# Minibinder design against a HAD-IIB family hydrolase

The target is a HAD-IIB family hydrolase from Gammaproteobacteria.

Target sequence: MYDLIITDLDGTLLQDGCKMGAYTKEVLVNLSEKNKQIVFATGRHYLDVSSIVSSLNISVHIISSNGASLTSSCRDMDLKQYISSIRVKQLINEAKKYSDVIINMYTDYGWLTSEFRHDFSDFNQNDKFTPTYCKPEDMPLEKVEKLFFYS

Starting binder sequence: GSASSKVLILGAKKVKAAYAPKSGLMVIAIRDDDDPDPDVYSVTFINFNKKKATPFPFPVRNPEPTQLDDDRVQVKFRHDDKTRVETLSA

Folding the sequences together gives this model.
Amino acid sequence: MYDLIITDLDGTLLQDGCKMGAYTKEVLVNLSEKNKQIVFATGRHYLDVSSIVSSLNISVHIISSNGASLTSSCRDMDLKQYISSIRVKQLINEAKKYSDVIINMYTDYGWLTSEFRHDFSDFNQNDKFTPTYCKPEDMPLEKVEKLFFYS
Amino acid sequence: GSASSKVLILGAKKVKAAYAPKSGLMVIAIRDDDDPDPDVYSVTFINFNKKKATPFPFPVRNPEPTQLDDDRVQVKFRHDDKTRVETLSA
Repeated sequence: MYDLIITDLDGTLLQDGCKMGAYTKEVLVNLSEKNKQIVFATGRHYLDVSSIVSSLNISVHIISSNGASLTSSCRDMDLKQYISSIRVKQLINEAKKYSDVIINMYTDYGWLTSEFRHDFSDFNQNDKFTPTYCKPEDMPLEKVEKLFFYS
Repeated sequence: GSASSKVLILGAKKVKAAYAPKSGLMVIAIRDDDDPDPDVYSVTFINFNKKKATPFPFPVRNPEPTQLDDDRVQVKFRHDDKTRVETLSA
């Protein structure tokens, strides 16, 4: 019998990248009712997953942005680790050398992208978490949780 | 037993962890899906009782989190071609 469950959210529990099946929800609710602690681990932004998780109406610990963010309302925890501003600037400058590279950034305030792509939303949609356009030269250097690139 | 933690981890190729239930200490390693190297992880020490998280300042390779006892967790990992061990106690 387990006292703590730690699960990868992205590839283990979510269908089509954004949907949690009814059976999975039922199992998680039952574990919570038995006072088991539940930790979700994800590379996604907290705001991306919080609406999905809140629909469960159970207490959980959420480790998001690949560990850069820990949120636990029942423990009164909201802890962040940011990429240094020097490193953010270096990575943006390197990416700008390539005209076909799309810069994506997770900050405290959400998801910034240097170019909208329609195909981002085709199969892995969360309609409540959408990117905002930001020119690379205007991207913030502070409070950056994650920086990732597409080409 | 009193020295063991009953932890279930789902998605073990992406998440590795150890938890010491008496102290509330956890070490968690999460694989970076955006890194082409599948052995590279971000590691964080968490103290749930003190409400504190201490991320490693660098990614590590092949982390092996373990529970030492009800009060302590440990992670063995590779960094700069060197095997290192870090232990967290209350």

All structures and binding outcomes here come from computational prediction, not from measurement.

## Binder strands 5 and 1

Glutamate in place of the binder's Ala53, on strand 5, is predicted to leave binding about the same. Alanine rests against target Leu79, while glutamate also reaches Gln81 and forms a backbone hydrogen bond with it. The extra contact brings no evident gain, so the starting design remains the template, the best design so far and the basis for each new swap.

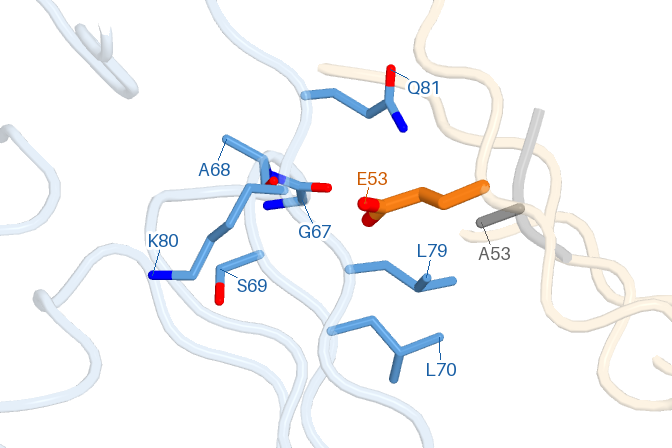
Glutamate in place of binder Ala53 near target Leu79 and Gln81, with the old side chain gray, the new one orange and target residues blue. Throughout, dashed lines are the polar contacts of just the one model drawn; a bond that most other predictions lack is treated as absent in the text.

Tryptophan in place of Ile9, on binder strand 1, is predicted to diminish binding. Isoleucine only grazes target Ile6, whereas tryptophan packs against it, and binder Ser5 and Leu10 gain contacts too. These additions do not explain the setback, and the template keeps Ile9.

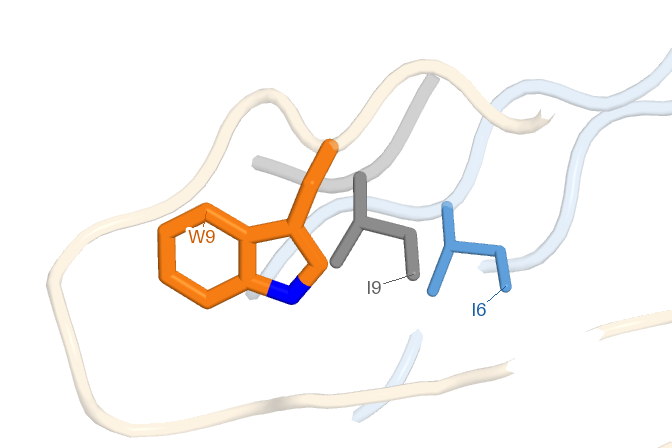
Tryptophan in place of binder Ile9, beside target Ile6.

## Binder strands 2 and 3

On binder strand 2, leucine in place of Tyr19 is predicted to diminish binding. Tyrosine lies against target Leu4 and hydrogen-bonds to Gln37. Leucine retains the Leu4 contact but has no polar group for Gln37, and binder Met26 loses touch with target Ile6. The swap is dropped.

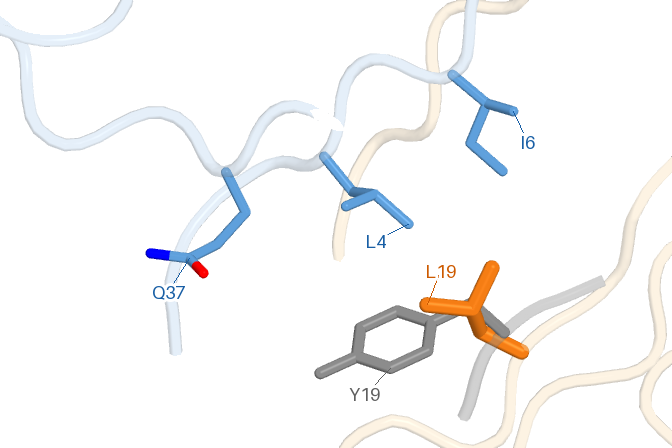
Leucine in place of binder Tyr19, with target Leu4, Ile6 and Gln37.

A variant with glutamine in place of Tyr19 is also predicted to diminish binding. Though polar, glutamine contacts target Leu4 without bonding to Gln37. Both replacements lack tyrosine's ring and reach, which may be what suits this site, and Tyr19 stays.

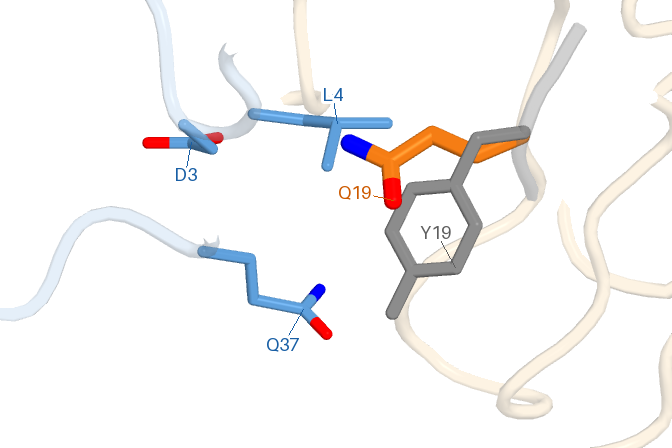
Glutamine in place of binder Tyr19, with target Asp3, Leu4 and Gln37.

With tryptophan in place of Met26, on binder strand 3, the prediction is diminished binding. Methionine packs against target Ile6, while tryptophan meets Leu4 and Val39 instead. A slim, flexible chain probably fits beside Ile6 more easily than a rigid ring system, and the template is unchanged.

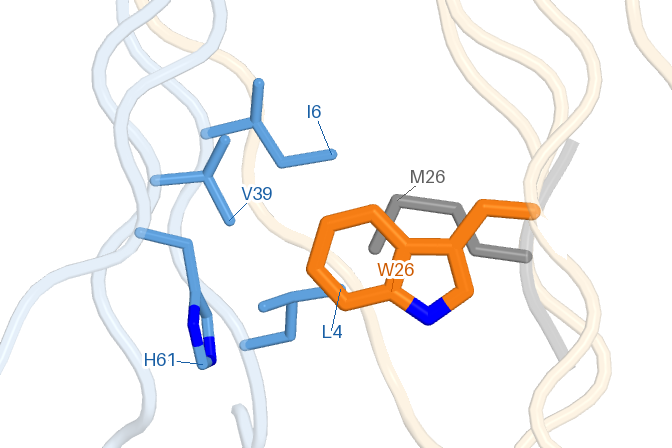
Tryptophan in place of binder Met26, among target Leu4, Ile6 and Val39.

Farther along that strand, tryptophan in place of Ile30 is predicted to diminish binding. Isoleucine touches target Ala41, Ile63 and Asn66, and tryptophan trades Ile63 for Thr42 and Gly43. Binder Val15 also loses target Ala41, and binder Tyr19 its bond to Gln37, suggesting that the bulk disturbs the surrounding fit. Ile30 is retained.

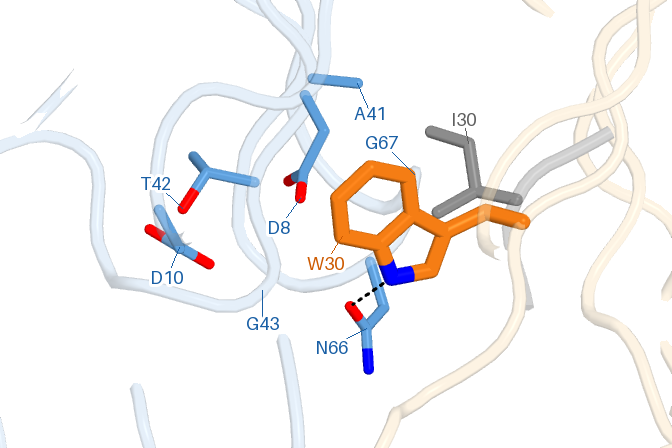
Tryptophan in place of binder Ile30, near target Ala41, Thr42, Gly43 and Asn66.

## Strand 1 and the binder's loops

Tryptophan in place of Lys6, on binder strand 1, is predicted to have little effect on binding. Lysine packs against target Met1 and Tyr2, and its backbone pairs with Asp3 and Leu4. Tryptophan keeps only the Leu4 pairing, and binder Tyr19 loses its bond to target Gln37. The lost contacts may be dispensable, or offset by new ones at binder Ile30 and Ser42. Lys6 remains.

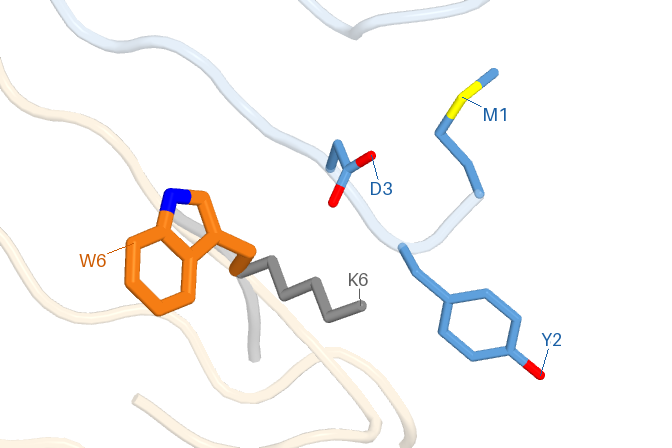
Tryptophan in place of binder Lys6, by target Met1, Tyr2 and Asp3.

Predicted binding also holds steady with arginine in place of Lys14, in a binder loop. Lysine rests on target Asp8, and arginine adds salt bridges to Asp8 and Asp10. Such charge pairs must compete with water, which could explain why they add so little. The swap is not adopted.

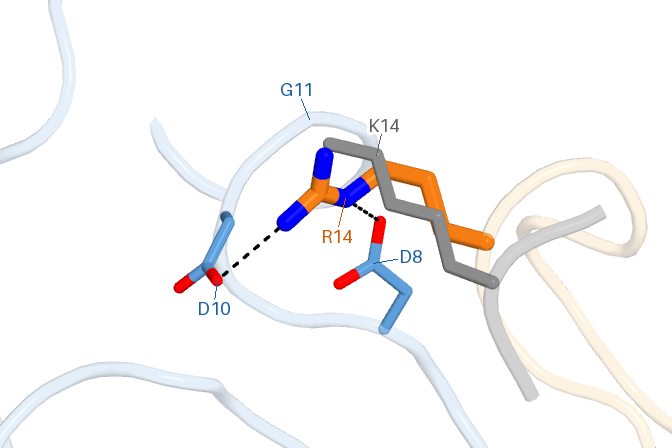
Arginine in place of binder Lys14, with target Asp8 and Asp10.

Valine in place of Asp34, in another binder loop, is predicted to boost binding. Aspartate forms a salt bridge with target Lys146, whereas valine packs against Phe123 and Phe148. Covering these aromatic rings with a nonpolar side chain seems worth more than the charge pair. Elsewhere, binder Ser42 gains contact with target Asn66, and binder Tyr19 loses its bond to Gln37, so that bond appears nonessential. This variant becomes the template.

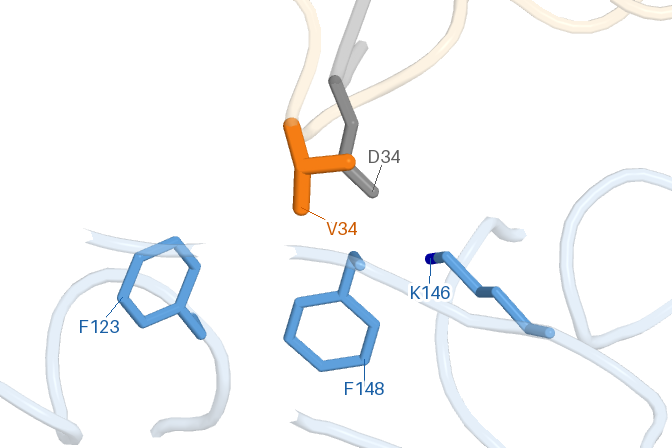
Valine in place of binder Asp34, with target Phe123, Lys146 and Phe148.

Alanine in place of the binder's new Val34 is predicted to diminish binding. Its methyl group misses target Phe123 and only brushes Phe148. This suggests that valine contributes through its packing, beyond simply removing a charge, and Val34 is carried forward.

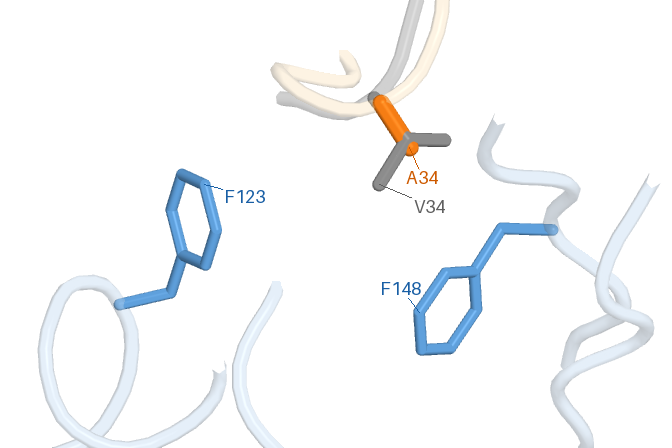
Alanine in place of binder Val34, facing target Phe123 and Phe148.

## Side chains near target Ile6

Isoleucine in place of Val15, on binder strand 2, is predicted to diminish binding. It preserves valine's contacts with target Asp8 and Ala41 and adds Ile6. Other contacts come and go, with binder Lys14, Val34 and Ser42 losing target Asp8, Phe123 and Asn66, respectively. Even a little extra bulk may shift how the binder sits, and the template keeps Val15.

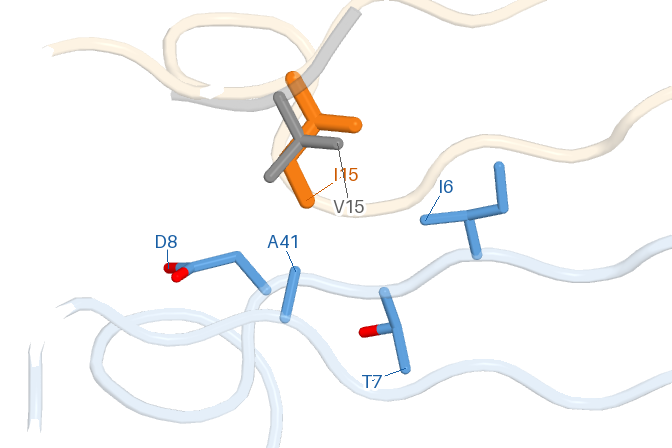
Isoleucine in place of binder Val15, with target Ile6, Asp8 and Ala41.

Arginine in place of the binder's Met26 is predicted to diminish binding sharply. Like tryptophan, it leaves target Ile6, here touching Leu4 and hydrogen-bonding to Gln37. Binder Val34 also loses target Phe123, and binder Ile46 loses Ile63. Bringing a charge into this nonpolar patch probably adds to the cost of a poor fit, and Met26 stays.

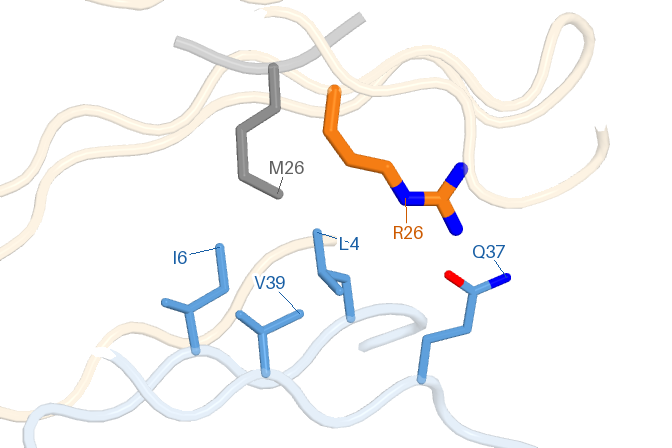
Arginine in place of binder Met26, with target Leu4, Ile6, Gln37 and Val39.

## Binder strands 4, 5 and 1

On binder strand 4, leucine in place of Thr44 is predicted to leave binding essentially unchanged. Threonine scarcely reaches target Gly67, while leucine packs against Ile63, Gly67 and Leu79. However, binder Val15 loses target Asp8 and Ala41, so gains and losses may cancel. The template retains Thr44.

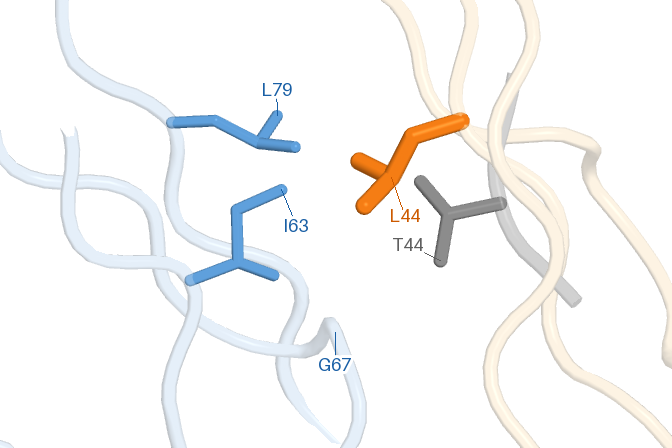
Leucine in place of binder Thr44, among target Ile63, Gly67 and Leu79.

A variant with leucine in place of Pro55, on binder strand 5, is predicted to boost binding. Proline contacts only target Gln81. Leucine extends to Gly67 and Ala68 and forms a backbone hydrogen bond to Gln81. Binder Thr54 also gains a backbone bond to Gln81, and binder Thr44 bonds to the backbone of Gly67. Unlike proline, leucine has a backbone NH and a less constrained geometry, which plausibly lets the strand settle against the target. This variant is the new template.

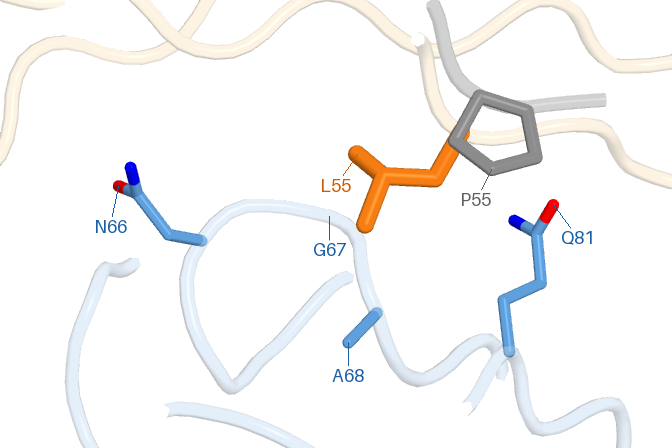
Leucine in place of binder Pro55, with target Gly67, Ala68 and Gln81.

Back on binder strand 1, leucine in place of Val7 is predicted to make little difference to binding. Both side chains pack against target Leu4 and Ile6, so either appears to fit. Binder Met26 gains target Leu4, while binder Thr54 loses its bond to Gln81. Val7 is kept.

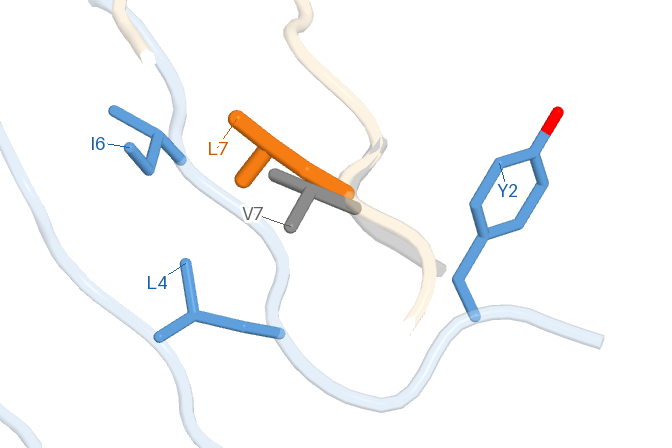
Leucine in place of binder Val7, near target Tyr2, Leu4 and Ile6.

## The whole interface

The best design combines valine in place of Asp34 with leucine in place of Pro55. It is predicted to bind far better than the starting design, with a confidently modelled interface.

Final binder sequence: GSASSKVLILGAKKVKAAYAPKSGLMVIAIRDDVDPDPDVYSVTFINFNKKKATLFPFPVRNPEPTQLDDDRVQVKFRHDDKTRVETLSA

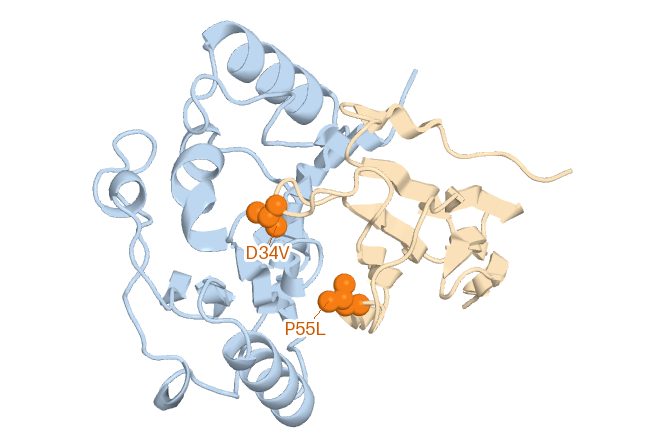
The final complex, with the target pale blue, the binder pale orange and the side chains that differ from the start as orange spheres.

The predictions favor a binder whose first strand pairs with the target's backbone between Asp3 and Asp8, using binder Lys6, Leu8 and Leu10. Around that pairing, they favor nonpolar side chains of modest size: binder Val7 and Met26 at target Ile6, Val15 and Ile30 at Ala41, and Ile28, Ile30 and Ile46 at Ile63. Binder Tyr19 is preferred over leucine or glutamine beside target Leu4. Binder Phe48 covers target His61, Arg75 and Met77, although no variant tests it.

At binder position 34, the preference is for a nonpolar side chain large enough to reach the target's aromatic residues. In the final model, valine contacts target Phe148 and Tyr150, while binder Asp32 takes over the salt bridge to Lys146. At binder position 55, leucine is favored over proline, supplying both packing and a backbone bond at target Gln81.

The predictions argue against tryptophan at binder positions 9, 26 and 30, isoleucine at 15, alanine at 34 and especially arginine at 26. Extra contacts alone, including salt bridges to target Asp8 and Asp10, do not reliably improve predicted binding.